Client: How does a binder grip a site that mixes greasy side chains with charged ones and exposed backbone? The target is a DUF861 domain-containing protein from Alphaproteobacteria.

Target sequence: MTSRTILHQTDITNAPLIPAGQRKGRGAGDPQLRVMPIDTGSSGRIGLWECAPGGWPVIDRIDTEVCYTLSGRATLTDQDSGWAVEVAQGDLVILSVGWTCRWDVISPVTNIYVIF

Starting nanobody: QVQLVESVGGLVQPGDSLRLSCAASGPTDRILVTAWFRQVPGKEREFVSHITRGGIIYYADSVEGRFTISRDSAKRTVYLQMNTLAPEDTAAYYCAAPALEERGGVLTLSRFSWGQGTLVTVSS

Consultant: Typically by covering the greasy parts while giving buried polar groups a partner. Our structures and binding verdicts all come from computation rather than measurement. Numbering is sequential along each chain, with no antibody scheme. Swapped residues are the binder's, and those they touch are the target's. Each trial is compared with the baseline, the best design so far.

Client: Take P98G with T108P, in CDR3. Pro98 lies against target Ile18 and Met36, and Thr108 hydrogen-bonds to Asp11.

Consultant: Predicted affinity falls sharply, and no reliable pose emerges. Glycine may loosen the loop, while proline lacks threonine's hydroxyl. Either could be responsible.

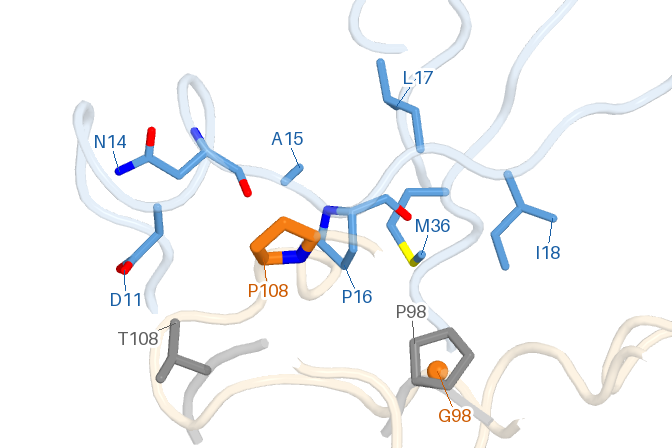
P98G and T108P laid onto the earlier pose near target Asp11, Ile18 and Met36, with old side chains gray, new ones orange and target residues blue. Only one of the repeated predictions is pictured each time, with dashes for its possible hydrogen bonds; the text follows the consensus of the predictions, so the two can differ.

Client: What about R53K with R111G? Arg53 in CDR2 forms a salt bridge with Asp39, while Arg111 in CDR3 has no stable contact.

Consultant: Predicted binding is improved, and both enter the baseline. Lys53 rests on Thr40, Gly111 makes no lasting contact, and binder Leu107 reaches Ser3. The salt bridge seems dispensable, but the contacts don't explain the gain.

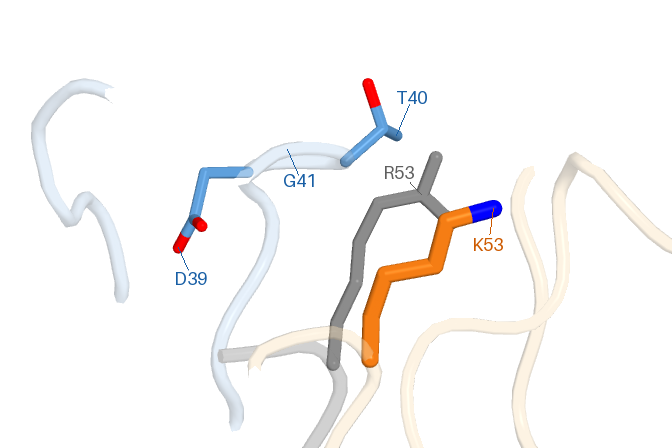
R53K beside target Asp39 and Thr40.

Client: And L32R with Y58G? Leu32 in CDR1 covers Met36 and Ile38, and Tyr58 in CDR2 covers Ala20.

Consultant: The predicted effect is strongly negative, with no trustworthy placement. Putting charge on a greasy patch and removing an aromatic ring could each be costly.

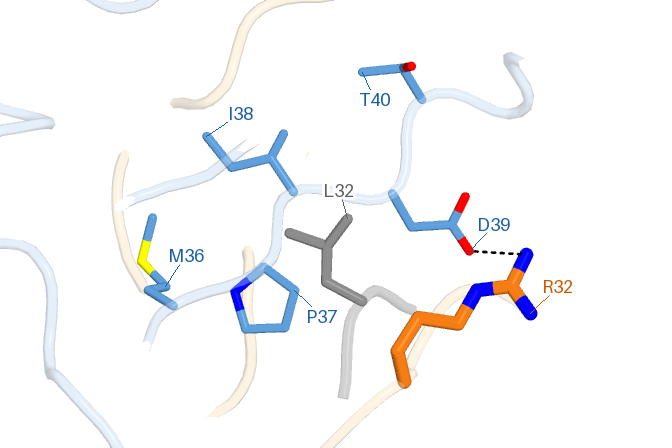
L32R near target Met36 and Ile38.

Client: How about V33F with G105S? Val33 in CDR1 meets Ile18 and Pro37, and Gly105 in CDR3 grazes Arg4.

Consultant: The pair is predicted to impair binding severely. Phenylalanine may be too big here, but without a dependable pose that is conjecture.

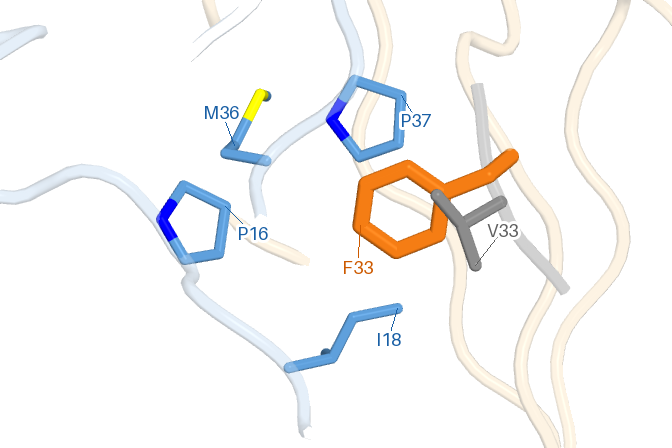
V33F near target Ile18 and Pro37.

Client: Suppose we make G105A and S110A in CDR3, where the old residues only brush Arg4 and Pro16, respectively?

Consultant: Predicted binding is essentially unchanged, so the baseline stays. Both alanines keep those glancing contacts, suggesting that small changes at the rim matter little.

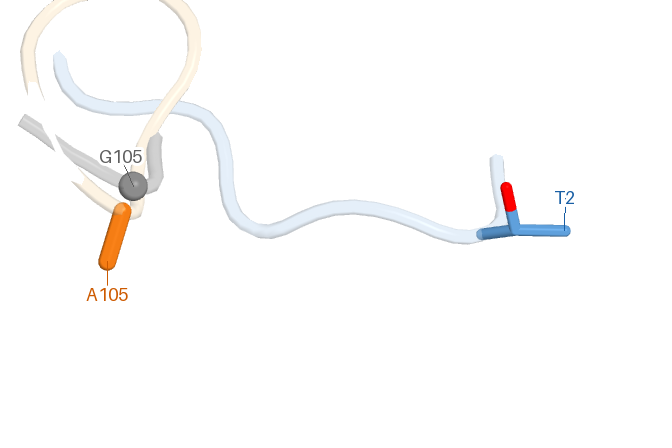
G105A near target Thr2.

Client: What does P98V do alone? Pro98 now touches Pro16, Ile18 and Met36.

Consultant: Predicted affinity rises, and Val98 joins the baseline. It keeps Pro16 and Met36 but leaves Ile18, while binder Val33 loses Pro37 and binder Leu107 loses Ser3. Extra contacts cannot be the explanation; perhaps valine frees the backbone while remaining compact and greasy.

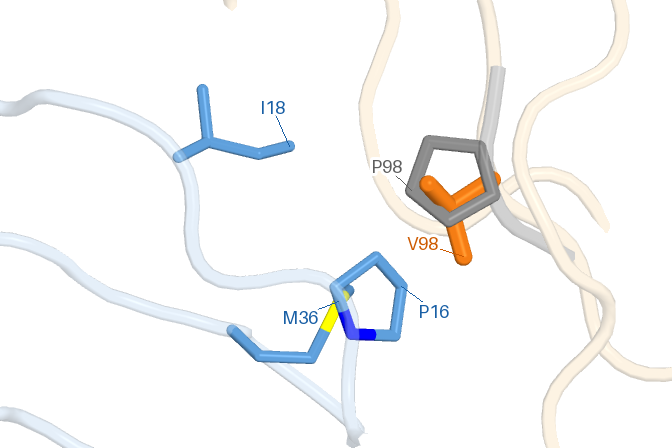
P98V among target Pro16, Ile18 and Met36.

Client: Consider V106K with T108F. Val106 in CDR3 leans on Arg4 and Ile6, and Thr108 hydrogen-bonds to Asp11 and Ile6's backbone.

Consultant: Together they are predicted to be deleterious. Lys106 retains only Ile6, Phe108 meets His8 without either hydrogen bond, and a salt bridge from binder Arg103 to Asp11 disappears. Lost polar pairing is a plausible cause, as is lysine's charge near Arg4.

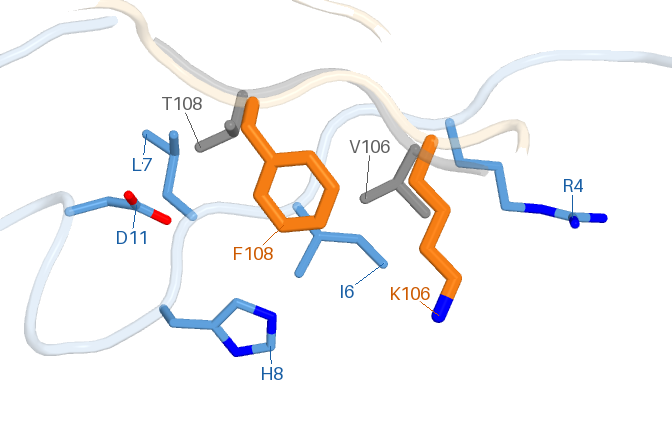
V106K and T108F near target Arg4, Ile6, His8 and Asp11.

Client: And L107R with S110Y? Leu107 in CDR3 rests on Thr5 and pairs backbone to backbone with Arg4 and Ile6. Ser110 skims Pro16.

Consultant: Predicted binding is reduced. Arg107 keeps those contacts and adds Ser3, while Tyr110 finds no steady partner. Binder Gly105 gains a backbone bond to Arg4, but the Arg103 bridge and some neighbouring packing go, so the loop may have shifted unfavorably.

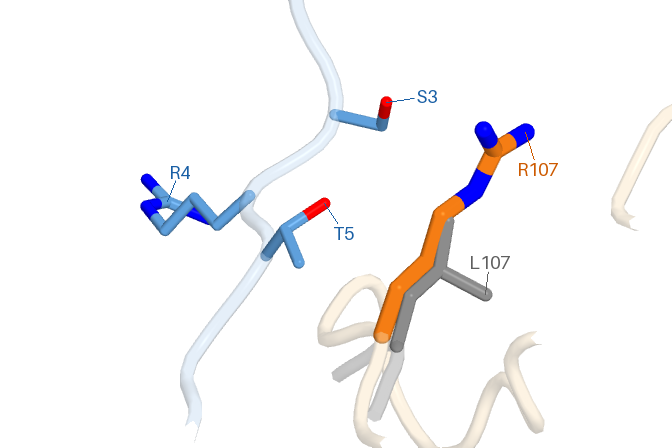
L107R along target Ser3, Arg4 and Thr5.

Client: What of H50Y? His50 in CDR2 touches Ile18 and Ala20 and hydrogen-bonds to Pro19's backbone.

Consultant: The predicted effect is negative. Tyr50 keeps Ile18 and reaches Val35 and Pro37, but gives up Ala20 and the hydrogen bond. Histidine's smaller ring probably places a donor where the backbone carbonyl needs it.

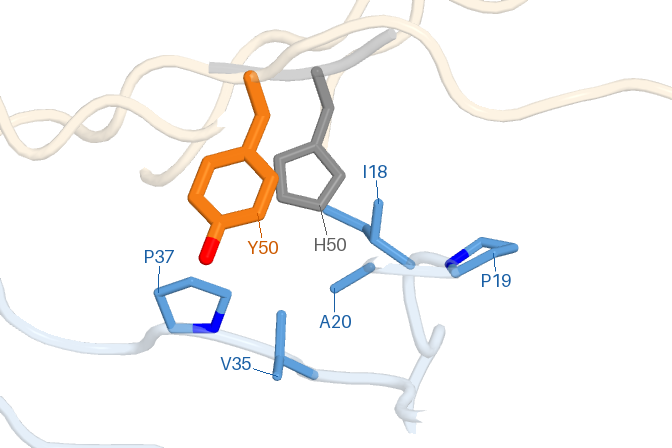
H50Y among target Ile18, Pro19, Ala20, Val35 and Pro37.

Client: How does Y58D with T108P fare? Tyr58 covers Ala20, and Thr108 bonds to Ile6 and Asp11.

Consultant: Predicted affinity drops steeply, leaving no credible pose. Aspartate is a poor cover for alanine, and proline cannot donate hydrogen bonds. Neither position is changed alone, so the blame remains uncertain.

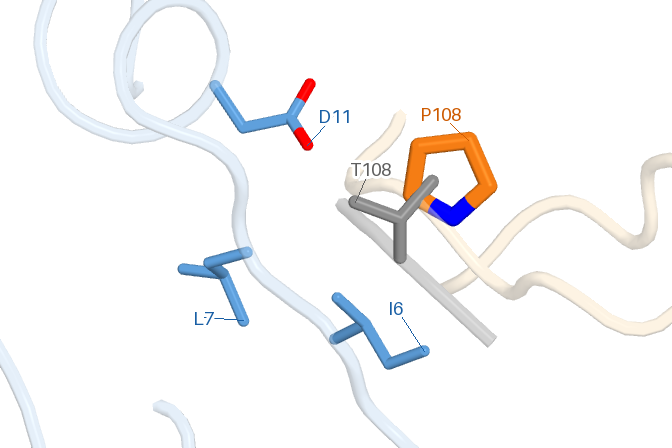
T108P near target Ile6 and Asp11.

Client: Take L100H with L107D. Leu100 in CDR3 lightly touches Thr5, Ile38 and Thr40, while Leu107 has its backbone pairing and Thr5 contact.

Consultant: These are predicted to impair binding greatly. Yet Asp107 keeps leucine's contacts, and His100 adds a hydrogen bond to Ile38's backbone. The contacts don't account for it, though stripping water from more polar side chains may be expensive.

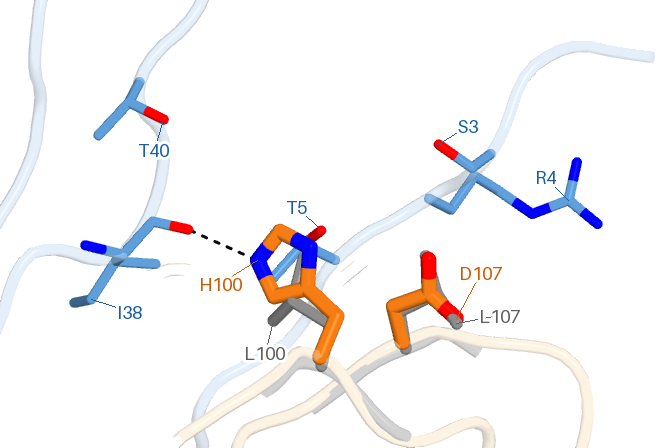
L100H and L107D near target Arg4, Thr5, Ile38 and Thr40.

Client: What about L32P with F112P? Leu32 covers Met36 and Ile38, and Phe112 in CDR3 spans Pro16 and Ile18.

Consultant: Predicted affinity falls. Pro32 keeps Ile38 but trades Met36 for Pro37 and Thr40, Pro112 holds only Pro16, and the Arg103 bridge breaks. The prolines probably cover the greasy patch less well or distort their loops.

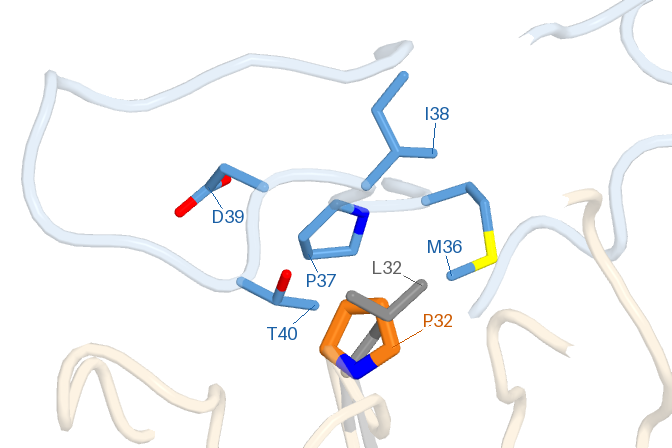
L32P beside target Met36, Pro37, Ile38 and Thr40.

Client: And V98Y with V106W? Val98 sits on Pro16 and Met36, and Val106 on Arg4 and Ile6.

Consultant: The combination is predicted to be deleterious. Tyr98 adds a hydrogen bond to Pro37's backbone and Trp106 adds Thr5. However, binder Leu32 loses Met36, binder Leu109 loses Ala15, and the Arg103 bridge goes. The rings may displace their neighbours.

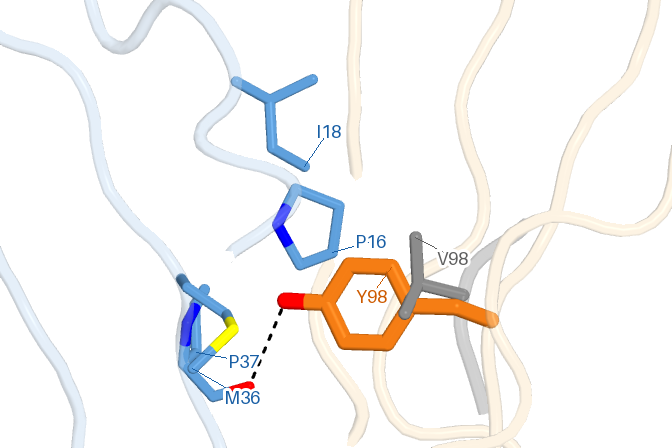
V98Y among target Pro16, Met36 and Pro37.

Client: Suppose H50F comes with L109W? His50 has its Ile18, Ala20 and Pro19 contacts, and Leu109 in CDR3 nestles among Leu7, Ala15, Met36 and Ile38.

Consultant: Predicted binding is reduced. Trp109 reaches further, to Ile12 and Leu48 among others, and bonds to Asp11's backbone. Phe50, like tyrosine, loses the Pro19 bond. That loss could explain the result, so tryptophan's own effect is unclear.

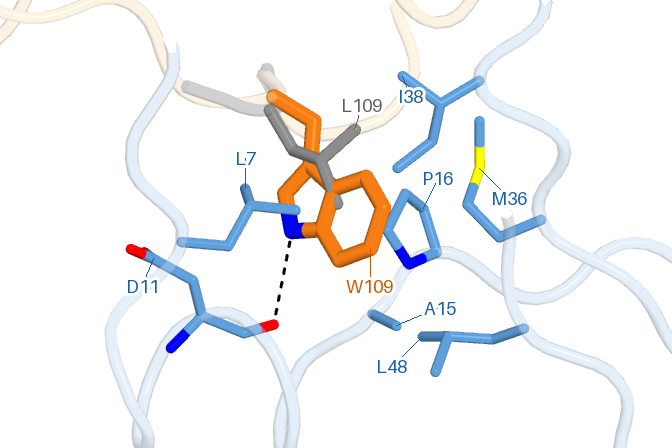
L109W among target Leu7, Asp11, Ala15, Met36, Ile38 and Leu48.

Client: What happens with L107P alone, where leucine touches Thr5 and pairs with the Arg4 and Ile6 backbone?

Consultant: The predicted effect is heavily negative. Pro107 still touches Thr5, but the pairing vanishes, along with binder Thr108's bond to Ile6 and the Arg103 bridge. Proline has no backbone NH, so it likely unzips this strand pairing.

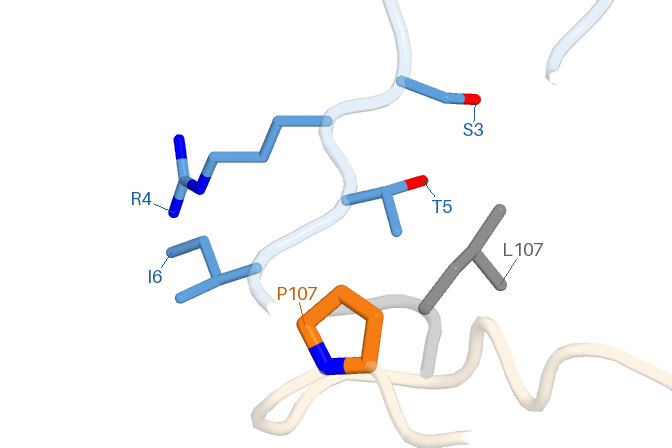
L107P along target Arg4, Thr5 and Ile6.

Client: How about I56R with V106T? Ile56 in CDR2 just brushes Arg45, and Val106 leans on Arg4 and Ile6.

Consultant: The pair is predicted to improve binding and becomes the baseline. Thr106 keeps both contacts, and Arg56 lies against Arg45 despite their like charges. Arginines can stack, and threonine offers valine's shape with more polarity, but neither can be credited separately.

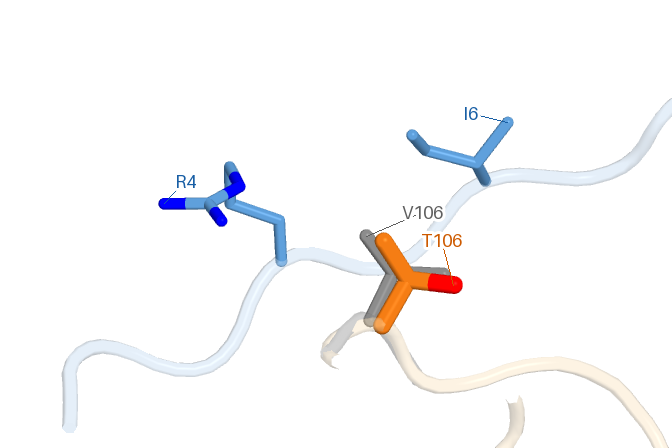
V106T beside target Arg4 and Ile6.

Client: Which design comes out best overall?

Consultant: The one carrying R53K, I56R, P98V, V106T and R111G. Its predicted binding is greatly improved over the start, though confidence in the modelled interface is moderate.

Final sequence: QVQLVESVGGLVQPGDSLRLSCAASGPTDRILVTAWFRQVPGKEREFVSHITKGGRIYYADSVEGRFTISRDSAKRTVYLQMNTLAPEDTAAYYCAAVALEERGGTLTLSGFSWGQGTLVTVSS

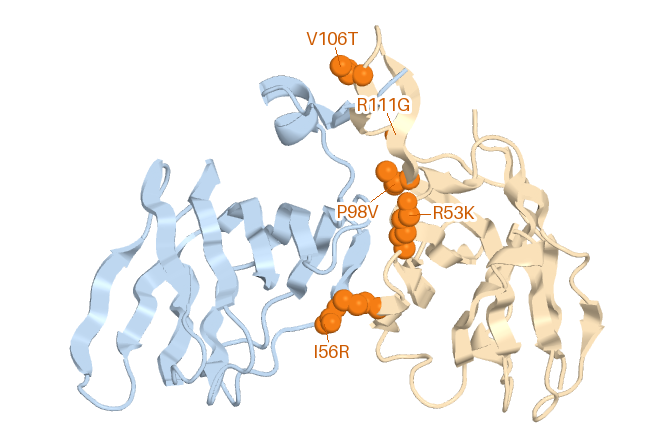
The whole final complex, with the target pale blue, the binder pale orange and side chains that differ from the start as orange spheres.

Client: So what does this target want from a binder?

Consultant: The predictions favor a CDR3 that pairs with the target's Arg4 and Ile6 backbone through binder Leu107, with binder Thr108 and Arg103 engaging target Asp11. They favor nonpolar cover for target Pro16, Ile18, Met36 and Ile38, supplied by binder Leu32, Val33, Phe47, Val98, Leu109 and Phe112. In CDR2, they favor His50 donating to target Pro19's backbone, with Tyr58 over target Ala20.

The clearest things to avoid are proline at binder position 107 and tyrosine at 50. Paired swaps also caution against losing Thr108's hydroxyl, charging position 32 or 107, and putting large rings at 33, 98 or 106. Additional contacts alone do not ensure better predicted binding.